# Reading a nanobody interface with an immunity protein

The starting design is a nanobody modelled against a bacterial Immunity protein 63 domain-containing protein, which it meets with all three CDR loops and part of its framework. Every structure and binding effect described here is computed, not measured.

Target: MKTLREIQSEIEKLASVIGASRNDLPTYGRTRDFAYPHIEVDTTHYHYVVVERGQEISRQTTRDFEELLFWVFADATHNLAFAFELAHRVEDQDCRRIAFPKQIELLNLINPKMAARRGEEIAEILRNAPYNDEPVKALNRRRLNRAT

Starting nanobody: DVQLVESGGGLVQPGGSLRLSCAASGFVVLSYLMGWFRQAPGKEREFIGAIKPGSGTTYYAVSEKGRFTISRDNSKNTLYLQMNSLRPEDTAVYYCAAKKGGSFILGNEKVYKYWGQGTLVTVSS

Numbering runs sequentially along each chain, without an antibody scheme. CDR1 rests against target C95, R96 and V136. CDR2 meets target H78 and F82, and its K52 forms a salt bridge with target D75. CDR3 lies across target D24 to P26, F34 to P37, D75 and N79, while the framework leans on the stretch from target V50 to I57.

Each candidate is one nanobody mutation away from the template, the best design so far.

## The CDR1 patch and the base of CDR3

What does L30D do in CDR1? Predicted affinity is far lower. The leucine nestles against target C95 and R96, whereas the aspartate variant cannot be placed reliably. A nearby arginine might seem to invite an acid, but this spot probably depends on nonpolar packing.

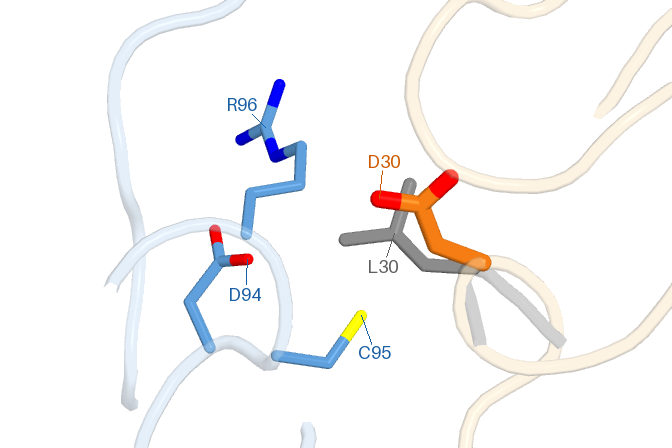
L30D laid onto the template's pose near target D94, C95 and R96, with the old side chain gray, the new one orange and target residues blue. Dashes in these pictures mark polar contacts in a single prediction; the text goes by what most predictions agree on, which may be fewer bonds.

How does G101N fare in CDR3? It underperforms in silico. The glycine grazes target L86, and asparagine only brushes F82, A83 and L86. Elsewhere, nanobody Y59 loses its contact with target I57. The polar side chain seems to gain little on this largely nonpolar surface.

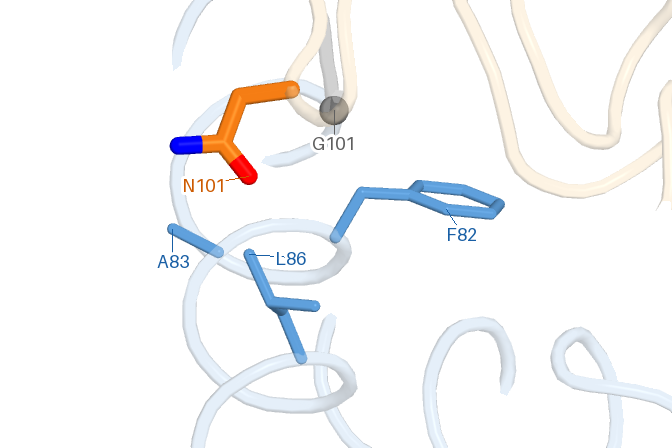
G101N beside target F82, A83 and L86.

What about an aromatic ring in CDR1, with L30Y? This candidate is expected to be a far weaker binder. Leucine's fit against target C95 and R96 gives way to an uncertain binding arrangement. Together with the aspartate result, this suggests a preference for a medium-sized aliphatic side chain.

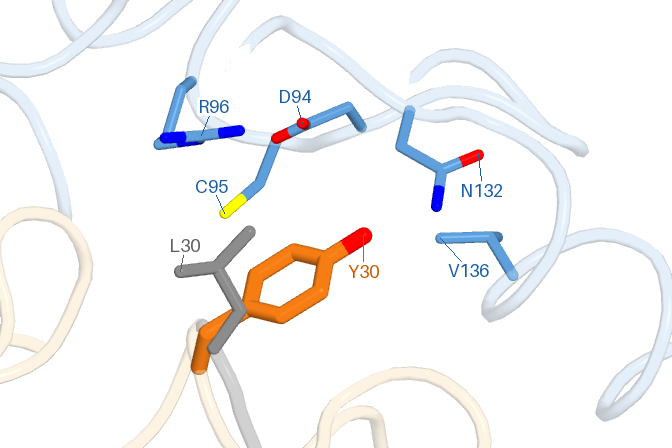
L30Y with target D94, C95, R96, N132 and V136.

What follows from G26F at the start of CDR1? It underperforms in silico by a wide margin. The glycine only skims target L139, and the variant yields no dependable model of the complex. The ring may lack room, or the loop may need glycine's flexibility; the contacts cannot say which.

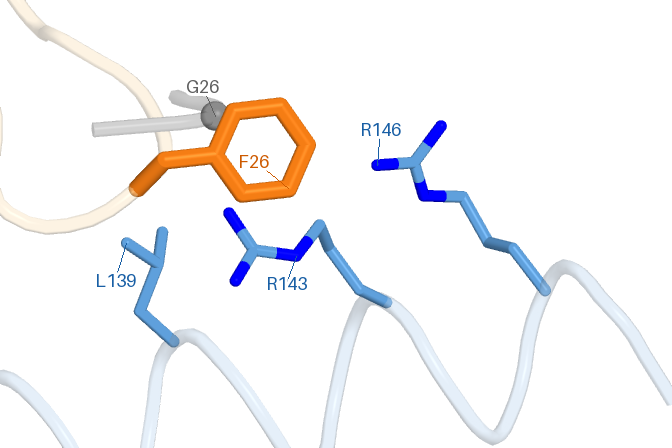
G26F laid onto the template's pose near target L139, R143 and R146.

## The middle of CDR3 and its flank

How does F104V compare with the template, still the starting design? Its predicted affinity is lower. Phenylalanine spans target D24, L25, P26, Y36, P37, D75 and N79, while valine keeps only D24, Y36 and P37. Nanobody Y59 also parts from target I57. Valine apparently gives up reach and offers nothing in exchange.

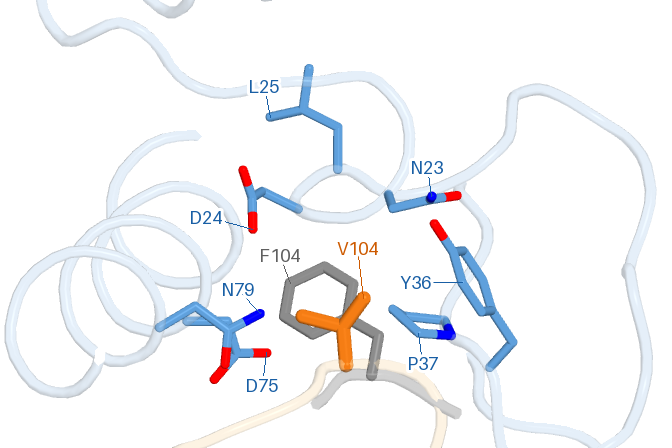
F104V among target D24, L25, Y36, P37, D75 and N79.

And F104N, at the same position? It outperforms the template in silico and is carried forward. Asparagine also covers less surface than the ring, but it stays against target Y36 and P37 and adds hydrogen bonds to N79 and the backbone of D24. Satisfying these polar groups with an amide plausibly outweighs the lost bulk.

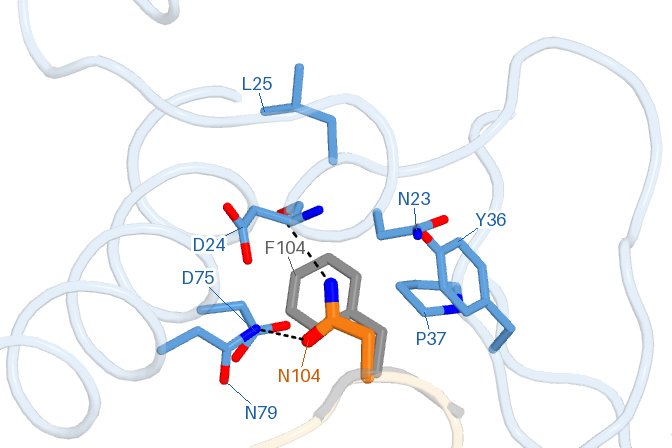
F104N among target D24, L25, Y36, P37, D75 and N79.

What does K100V do to the new template? Predicted affinity drops. Lysine lies against target L86, whereas valine holds no lasting contact. Nanobody N104 gains a backbone hydrogen bond with target N23, and nanobody I105 meets target R32, but the bond between nanobody S103 and target N79 disappears. Lysine's long carbon chain probably reaches a surface that valine cannot.

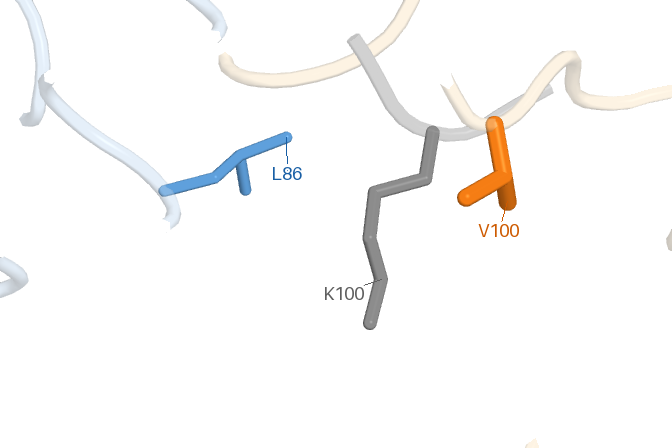
K100V beside target L86.

## CDR1 and CDR2 against the target's helices

How does S31V affect CDR1? A much weaker binder is expected. Serine sits against target C95, and with valine there is no trustworthy pose from which to read contacts. One possibility is that branching so near the backbone crowds the site.

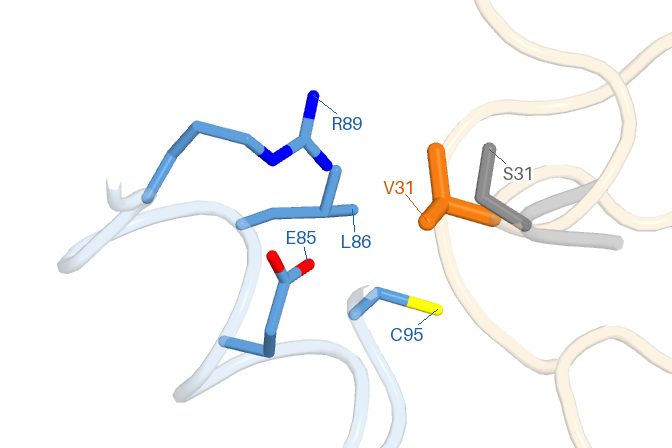
S31V with target E85, L86, R89 and C95.

What comes of adding a charge to CDR2 with S55D? Predicted affinity is higher, and the mutation joins F104N in the template. Serine scarcely reaches target H78, R118 and I125. Aspartate forms a salt bridge with R118 and settles against I125, so the gain likely comes from pairing opposite charges at a previously loose contact.

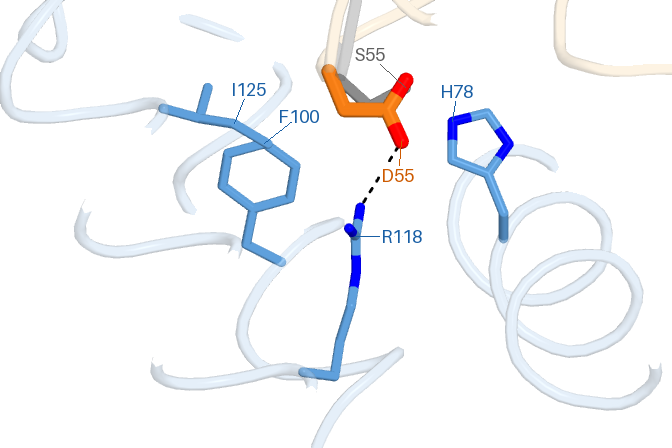
S55D with target H78, F100, R118 and I125.

## CDR3 along target F34 and F82

Does N108V change anything? Yes, it underperforms in silico. Both asparagine and valine rest on target F34, so the contacts do not explain the difference. An aromatic neighbour evidently does not guarantee that a more hydrophobic side chain will help.

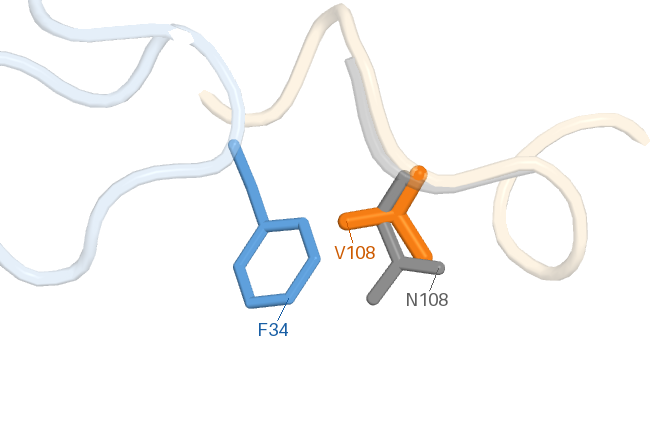
N108V beside target F34.

What happens with G101P? The candidate is expected to be a stronger binder, and it becomes the template. Glycine is only at the fringe of target F82 and L86, while proline packs against F82. Nanobody N104 gains a backbone hydrogen bond with target N23 as nanobody S103 loses its bond to target N79. Unlike the asparagine tried earlier, proline offers a compact nonpolar ring, which may both suit F82 and steady the loop.

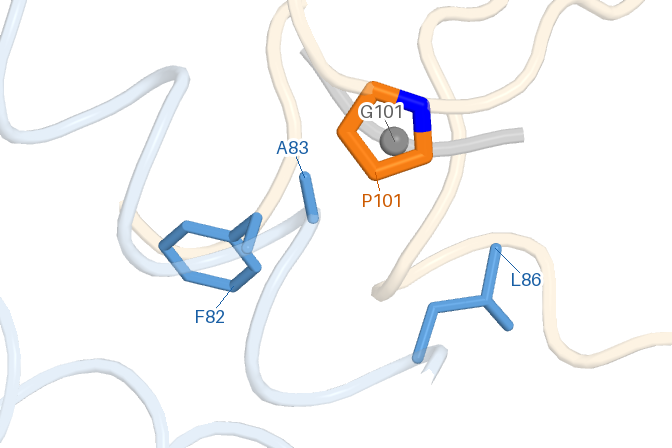
G101P beside target F82, A83 and L86.

How does G107L fare further along the loop? Predicted affinity is far lower. Glycine's backbone hydrogen-bonds to the backbone of target F34; leucine loses that bond and touches target I57 instead. In the framework, E46 loses its salt bridge and packing with target R53, and F47 separates from target E52. The added bulk seems to push both loop and framework out of position.

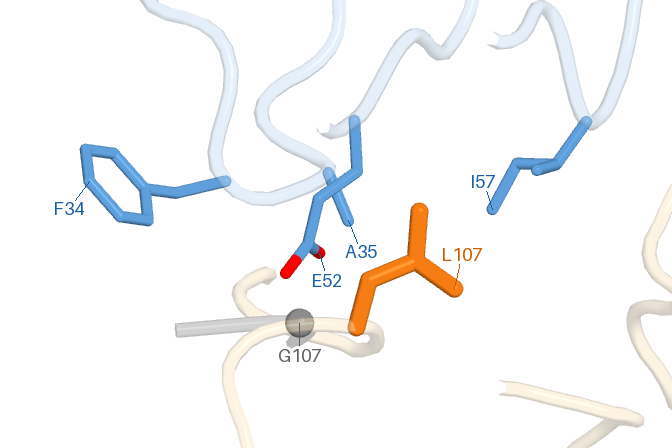
G107L with target F34, A35, E52 and I57.

What about replacing another glycine, with G102M? Predicted affinity is essentially unchanged, and the template keeps its glycine. That residue lightly brushes target D24, N79 and A83, and methionine does no more than brush D24 and A83. The longer chain appears to be accommodated without finding a useful partner.

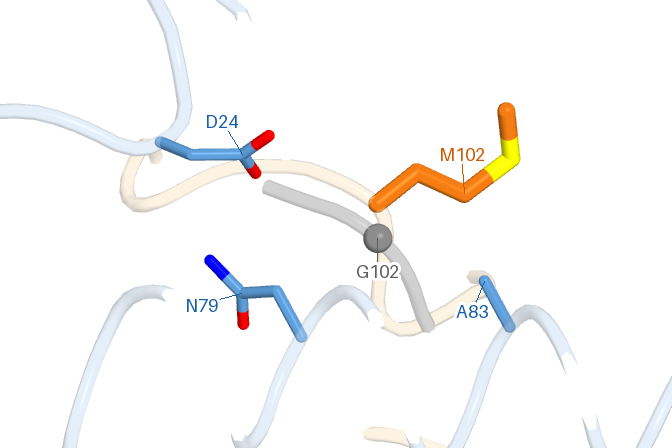
G102M near target D24, N79 and A83.

## The contacts at target R89 and N79

What does S31M do in CDR1? It underperforms the template in silico. By now the serine hydrogen-bonds to target R89 as well as touching C95. Methionine lies against both but gives up the hydrogen bond. Since valine also lowered predicted affinity, a small polar residue seems the best fit.

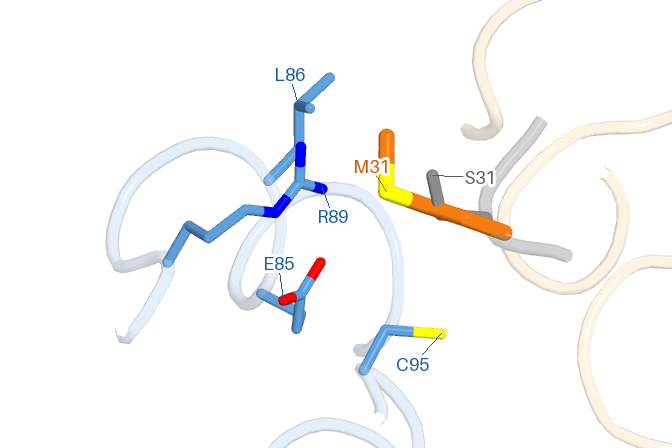
S31M with target E85, L86, R89 and C95.

How does N104T, a swap between polar residues, compare? It is expected to be a weaker binder. Threonine retains the backbone bond with target N23 and the packing against D24. It loses asparagine's hydrogen bonds to D24 and N79, along with the contacts to Y36 and P37. Like valine, it is short and branched, which suggests that reach and geometry matter as well as polarity.

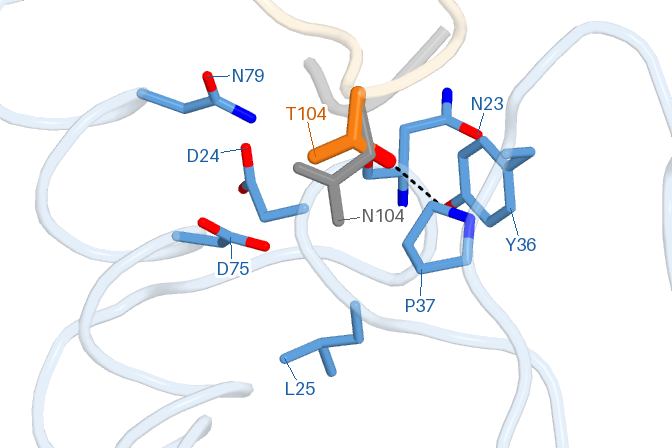
N104T among target N23, D24, Y36, P37 and N79.

## The whole interface

The best design in the series carries S55D, G101P and F104N. It far outperforms the starting design in silico, and its interface is modelled with confidence.

Final nanobody: DVQLVESGGGLVQPGGSLRLSCAASGFVVLSYLMGWFRQAPGKEREFIGAIKPGDGTTYYAVSEKGRFTISRDNSKNTLYLQMNSLRPEDTAVYYCAAKKPGSNILGNEKVYKYWGQGTLVTVSS

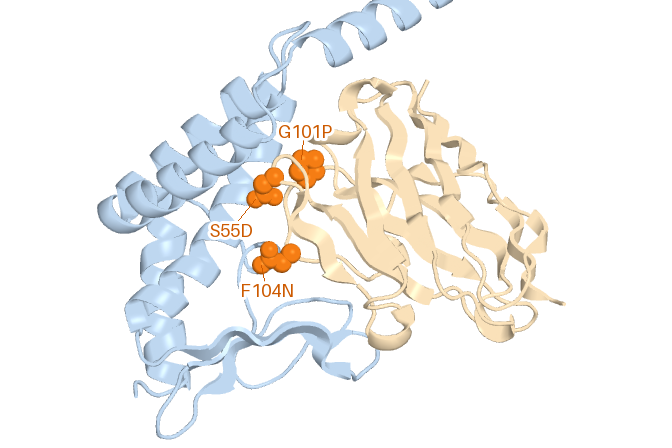
The final complex, with the target pale blue, the nanobody pale orange and the side chains changed by S55D, G101P and F104N as orange spheres.

The predictions favor an amide at nanobody position 104, hydrogen-bonding to target D24 and N79, an acid at 55 facing target R118, and proline at 101 against target F82. They also favor keeping leucine at 30 for target C95 and R96, serine at 31 for target R89, lysine's long chain at 100 for target L86, and asparagine at 108 beside target F34. Salt bridges from nanobody K52 to target D75 and from nanobody E46 to target R53 support the modelled interface, though neither position is varied here.

The changes to avoid most, by these predictions, are bulk in place of nanobody G26 or G107, an acid or aromatic ring at 30, and valine at 31. Short branched side chains at 100, 104 and 108 also lower predicted affinity. Overall, this target appears to reward well-placed polar partners and compact packing more than added hydrophobic bulk.